A tyrosine is the only aromatic residue in the site examined here, a surface formed by loops of a DUF1540 domain-containing protein from Actinomycetaceae.

The target sequence was: MDTTQMPRVLDCSVESCSYNKTKSCGAAAITVGYAQTCTTFIPLSIKGGLDTVTSVVGACQKADCLHNSALECTADHIRVGATTADCLSFQTADV

The starting design, a 68-residue minibinder, was: MKVNIYIHEDKDGNLWIYVFGYDEKEKRPYKDVFLFKKRKSGLRLIELIKKLFKKNYPDVEIVIEYLN

All structures and effects on binding were computed, and none was measured. The starting design served as the first lead, although it could not be placed on the target with confidence. Each candidate was made from the current lead and compared with it, and every edited residue belongs to the binder.

Candidate 1, Leu45 to Asn with Lys51 to Leu, was predicted to be deleterious. The edits removed one hydrophobic side chain from the helix and added another, but neither design had a reliable binding mode, so the comparison was uncertain.

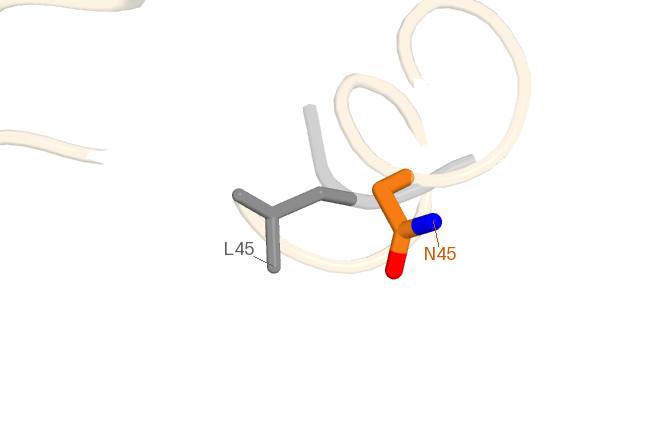
Leu45 to Asn is shown with no target residue in range; in the close-ups, old side chains are gray, new ones orange and target residues blue. Here and below, any dashes link polar atoms that lie close in one sampled model; only those that persist from model to model count as bonds in the text.

For candidate 2, Tyr30 to Ile in the third strand and Lys55 to Asn in the helix, the predicted effect was negative. An aromatic ring and a positive charge were lost, with no dependable contacts to explain the result.

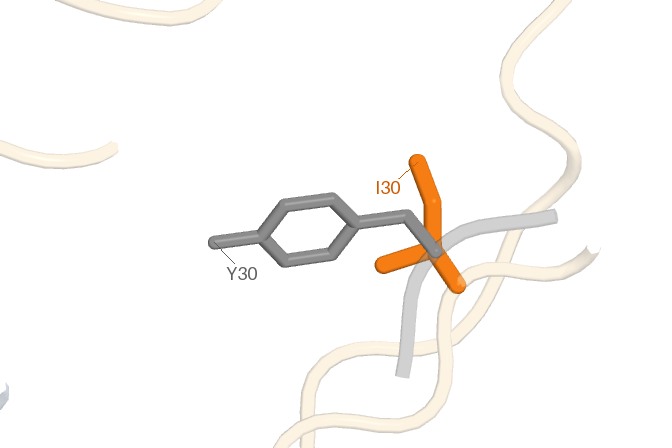
Tyr30 to Ile is shown with no target residue in range.

Candidate 3 combined Tyr30 to Phe, Phe36 to Glu and Phe53 to Tyr, and was a poorer predicted binder. All three edits altered aromatic residues, but its position on the target remained unresolved.

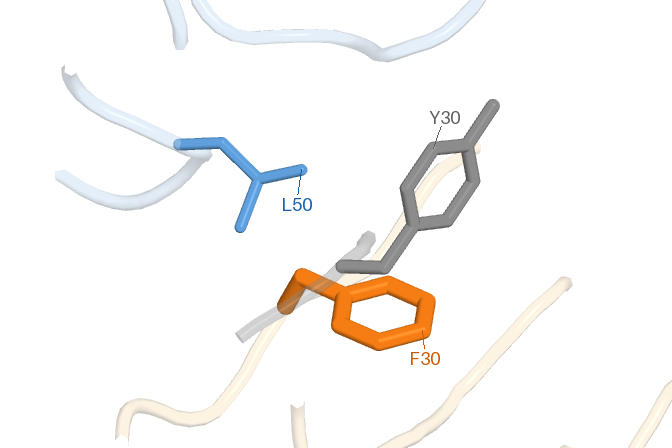
Tyr30 to Phe is shown with target Leu50.

Arg44 to Asp, candidate 4, was predicted to be deleterious. Reversing this charge on the helix produced no credible complex.

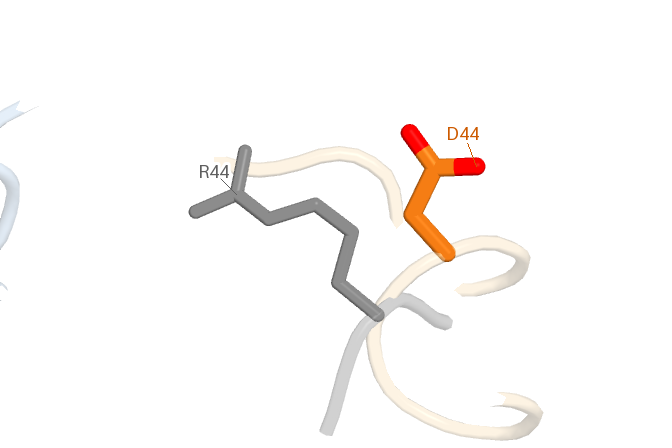
Arg44 to Asp is shown with no target residue in range.

Candidate 5 carried Leu35 to Ile, Lys37 to Arg and Phe53 to Leu, with a negative predicted effect. These fairly conservative edits again left the interface undefined.

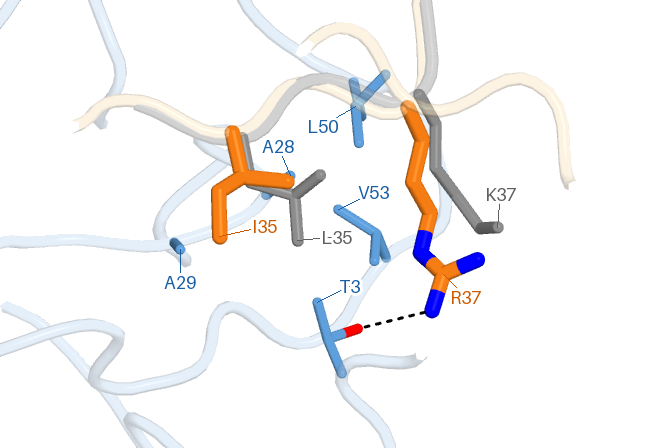
Leu35 to Ile and Lys37 to Arg are shown with target Thr3, Ala28, Ala29, Leu50 and Val53.

Leu48 to Thr and Lys55 to Tyr made candidate 6 a poorer predicted binder. The helix gained a small polar residue and an aromatic one, neither with a trustworthy target partner.

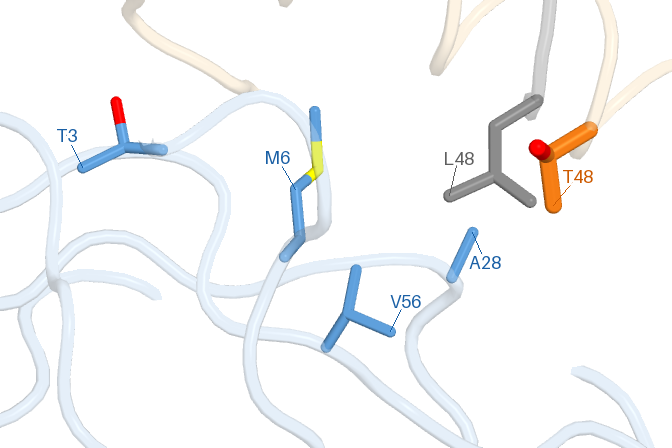
Leu48 to Thr is shown with target Thr3, Met6, Ala28 and Val56.

Candidate 7, Lys27 to Ala with Arg44 to Glu, was predicted to be deleterious. It carried less positive charge, but its placement was too doubtful to link that to the outcome.

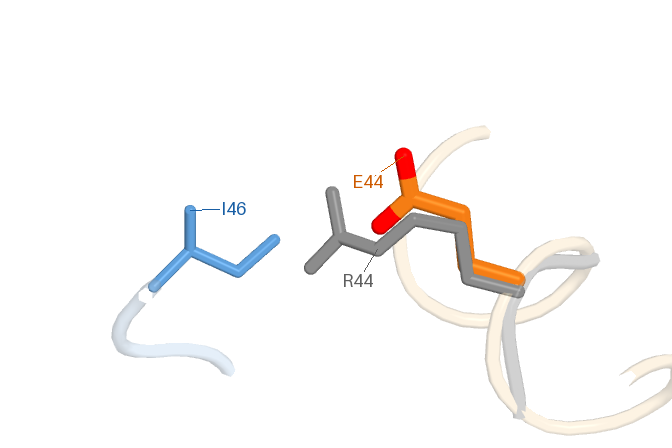
Arg44 to Glu is shown with target Ile46.

For Arg44 to Asn, candidate 8, the predicted effect was negative. An uncharged amide settled the binding mode no more than the acidic residues had. The starting design remained the current lead, and all comparisons to this point were weak evidence about individual side chains.

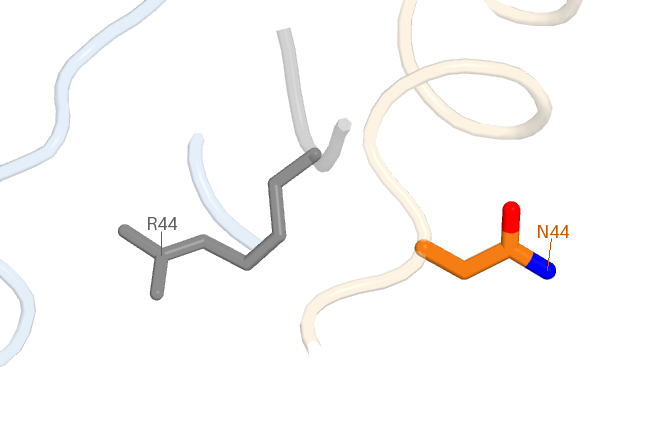
Arg44 to Asn is shown with no target residue in range.

Candidate 9, Pro29 to Phe, was a far better predicted binder and became the current lead. A defined interface appeared, in which Phe29, in the third strand, lay against target Ser18, Ile42, Ile46, Lys47 and Gly48. Its backbone formed hydrogen bonds with the backbones of target Lys47 and Gly49. Proline lacks an amide hydrogen and fits poorly into regular strands, so the edit probably both enabled backbone pairing and supplied a ring to cover the isoleucines.

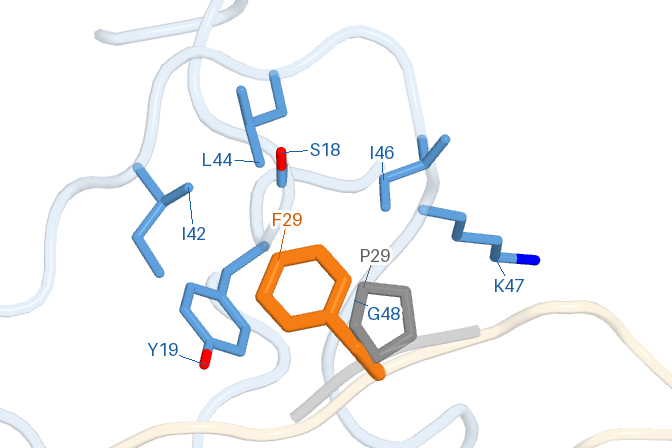
Pro29 to Phe is shown with target Ser18, Tyr19, Ile42, Leu44, Ile46, Lys47 and Gly48.

Lys31 to Glu and Lys38 to Ser, in candidate 10, were together predicted to be deleterious. Position 31 kept its backbone hydrogen bond to target Tyr19, while Ser38 lost the marginal contact that the loop lysine had made with target Ala70 and Glu72. Reduced positive charge may have mattered, but these small contact changes did not clearly explain the result.

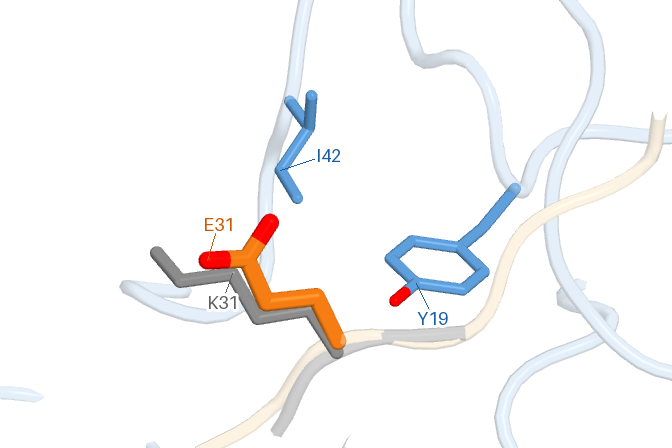
Lys31 to Glu is shown with target Tyr19 and Ile42.

Candidate 11 combined Tyr30 to Phe, Asp32 to Glu and Val33 to His, and its predicted effect was positive. Phe30 stayed against target Gly49 and Leu50, but gave up the tyrosine's packing with Tyr19 and Ala27 and its hydrogen bond to the Ala28 backbone. The longer Glu32 took over that bond and packed against target Ala27 and Ala28, abandoning the aspartate's bond to Thr40. His33 retained the backbone bond to target Thr31, added packing against Thr31 and Thr39, and hydrogen-bonded to Thr39, a plausible fit between a polar ring and a hydroxyl-bearing surface.

Elsewhere, binder Phe29 reached target Tyr19, and binder Arg28 moved away from the like charge of target Lys47. Binder Arg44 lost a salt bridge to target Glu72, and binder Asn56 a bond to the target Thr52 backbone. No single edit could be credited, and all three passed into the current lead.

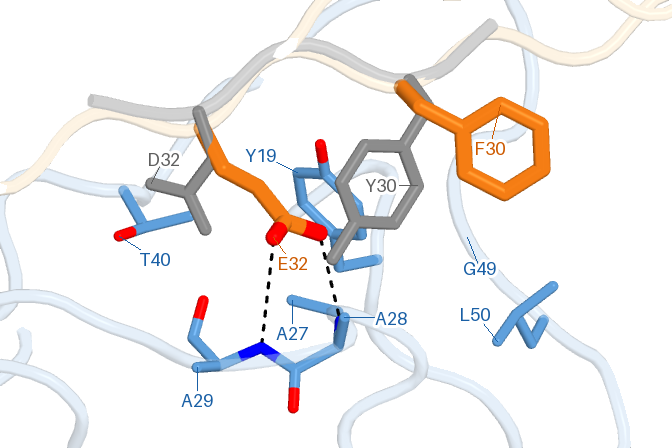
Tyr30 to Phe and Asp32 to Glu are shown with target Tyr19, Ala27, Ala28, Ala29, Thr40, Gly49 and Leu50.

Candidate 12, Glu32 to Arg with Leu45 to Phe, was predicted to be strongly deleterious. Glu32 had bonded to the target Ala28 backbone and Leu45 had rested on target Met6, but now the complex could no longer be modelled reliably. Either the charge reversal or the added bulk could have been responsible.

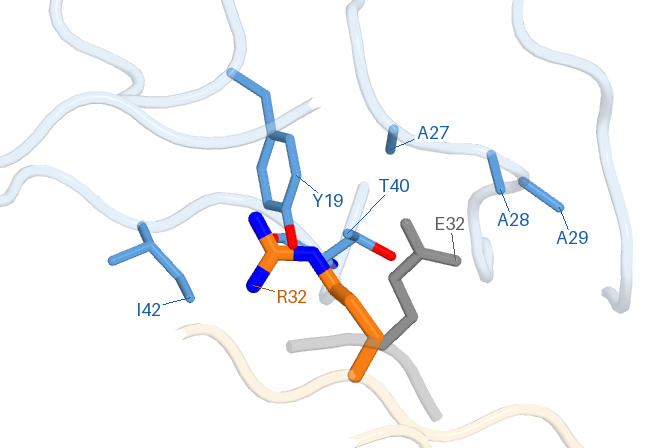
Glu32 to Arg is shown with target Tyr19, Ala27, Ala28, Ala29, Thr40 and Ile42.

Phe36 to Lys and Leu52 to Ala, forming candidate 13, were predicted to be beneficial and were both carried forward. Phe36 had lain against target Gly58 and Glu72. Lys36 kept the Glu72 contact, formed a salt bridge with it and hydrogen-bonded to the Gly58 backbone, suggesting that an amine suited this polar spot better than a ring. In the helix, Ala52 only grazed target Ala28, Leu50 and Val53, whereas the leucine had packed against Ala28 and Val53.

Binder Leu45 also gained contact with target Gly58. Binder Glu32 exchanged its Ala27 packing and Ala28 bond for packing and a hydrogen bond with target Tyr19, which binder Phe29 no longer touched. The separate contributions of the two edits were not resolved.

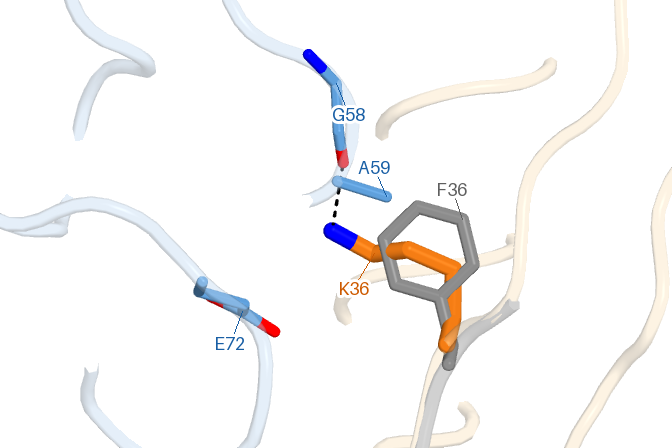
Phe36 to Lys is shown with target Gly58, Ala59 and Glu72.

Candidate 14 carried Arg28 to Met, Phe34 to Tyr and Arg44 to Asp, and was a far poorer predicted binder. Arg28 had packed against target Lys47 and Gly48, bonded to the Gly49 backbone and formed a salt bridge with Asp51, whereas Met28 merely brushed Gly49. Neighbouring Phe29 also lost its contacts with target Ile42 and Lys47, including the Lys47 backbone bond. Tyr34 preserved the packing against target Ala29, Ile30, Gly58 and Ala59 and added a bond to the Ala29 backbone, while Asp44 lost faint contacts with target Thr4 and Met6. Removal of Arg28 was the likeliest cause, although it was not tested alone.

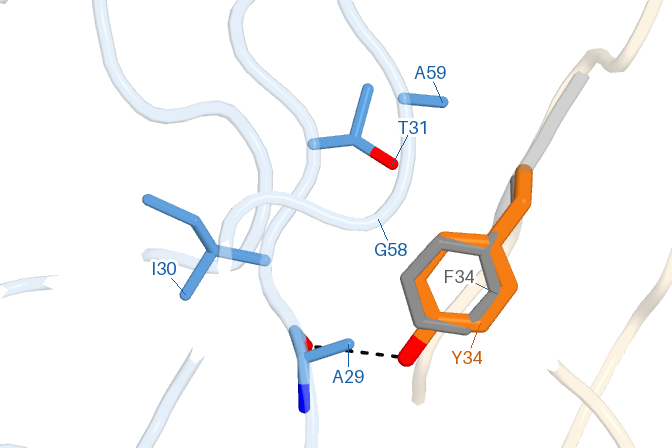
Phe34 to Tyr is shown with target Ala29, Ile30, Thr31, Gly58 and Ala59.

For candidate 15, with Lys27 to Leu, Lys38 to Ile and Leu45 to Ile, the predicted effect was strongly negative. No reliable binding mode survived. The lysines had been only peripheral, near target Ile46 and Lys47 and near Ala70 and Glu72 respectively, while Leu45 had packed against target Met6 and Gly58. Isoleucine branches closer to the backbone and may have fitted less well, but the lost charges could also have contributed.

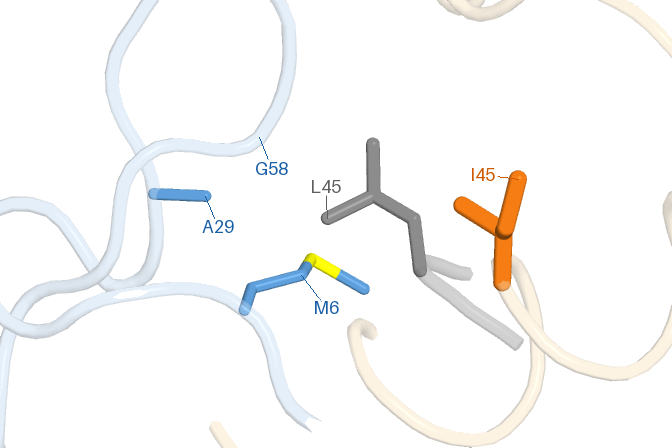
Leu45 to Ile is shown with target Met6, Ala29 and Gly58.

Candidate 16, Leu35 to Val, was predicted to be neutral and was not retained. Leu35 had packed against target Leu71, whereas the shorter valine made only glancing contact with Ala59, Gln61 and Leu71. Close packing there therefore appeared dispensable.

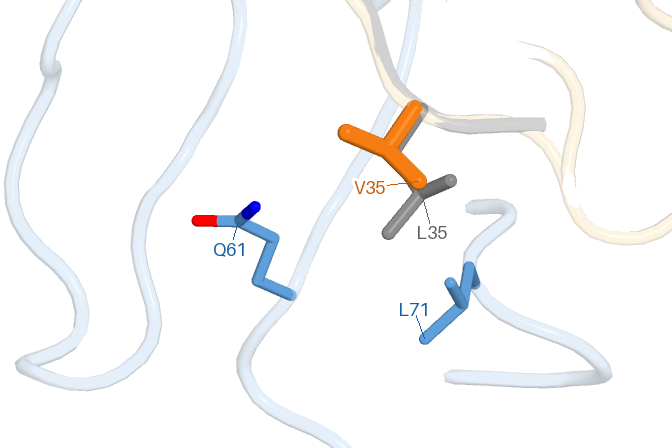
Leu35 to Val is shown with target Gln61 and Leu71.

The best design overall was candidate 13, a far better predicted binder than the start, with a confidently modelled interface. It carried Pro29 to Phe, Tyr30 to Phe, Asp32 to Glu, Val33 to His, Phe36 to Lys and Leu52 to Ala.

Its sequence was: MKVNIYIHEDKDGNLWIYVFGYDEKEKRFFKEHFLKKKRKSGLRLIELIKKAFKKNYPDVEIVIEYLN

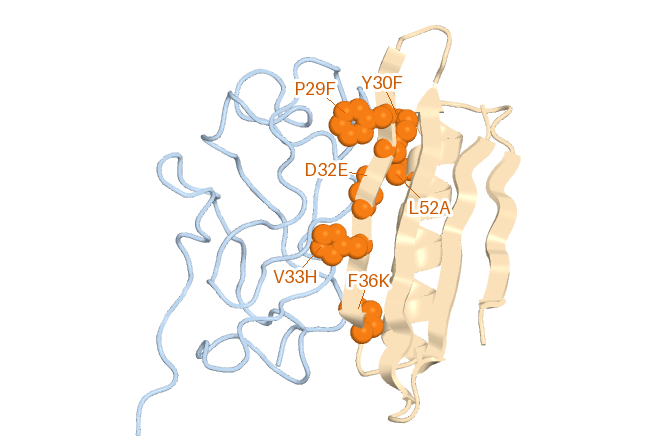
The final complex is shown with the target in pale blue, the binder in pale orange and side chains that differ from the start as orange spheres.

For this target, the predictions favored a binder strand, positions 28 to 36, that hydrogen-bonded through its backbone to the target loops. The clearest preference was for phenylalanine over proline at 29, against target Ile42 and Ile46. Evidence from combined edits supported positive side chains at both ends, with Arg28 facing target Asp51 and Lys36 facing Glu72. Between them, the favored design placed hydrogen-bonding Glu32 and His33 at target Tyr19 and Thr39, and aromatic Phe30 and Phe34 at target Leu50 and Ile30, while position 35 accepted leucine or valine. The helix added hydrophobic cover, with Leu45 on target Met6, Leu48 on Ala28 and Val56, and Phe53 on Leu50. Besides proline at 29, the predictions argued against removing Arg28, placing arginine at 32, or replacing Leu45 or Lys38, although each of those edits was seen only alongside others.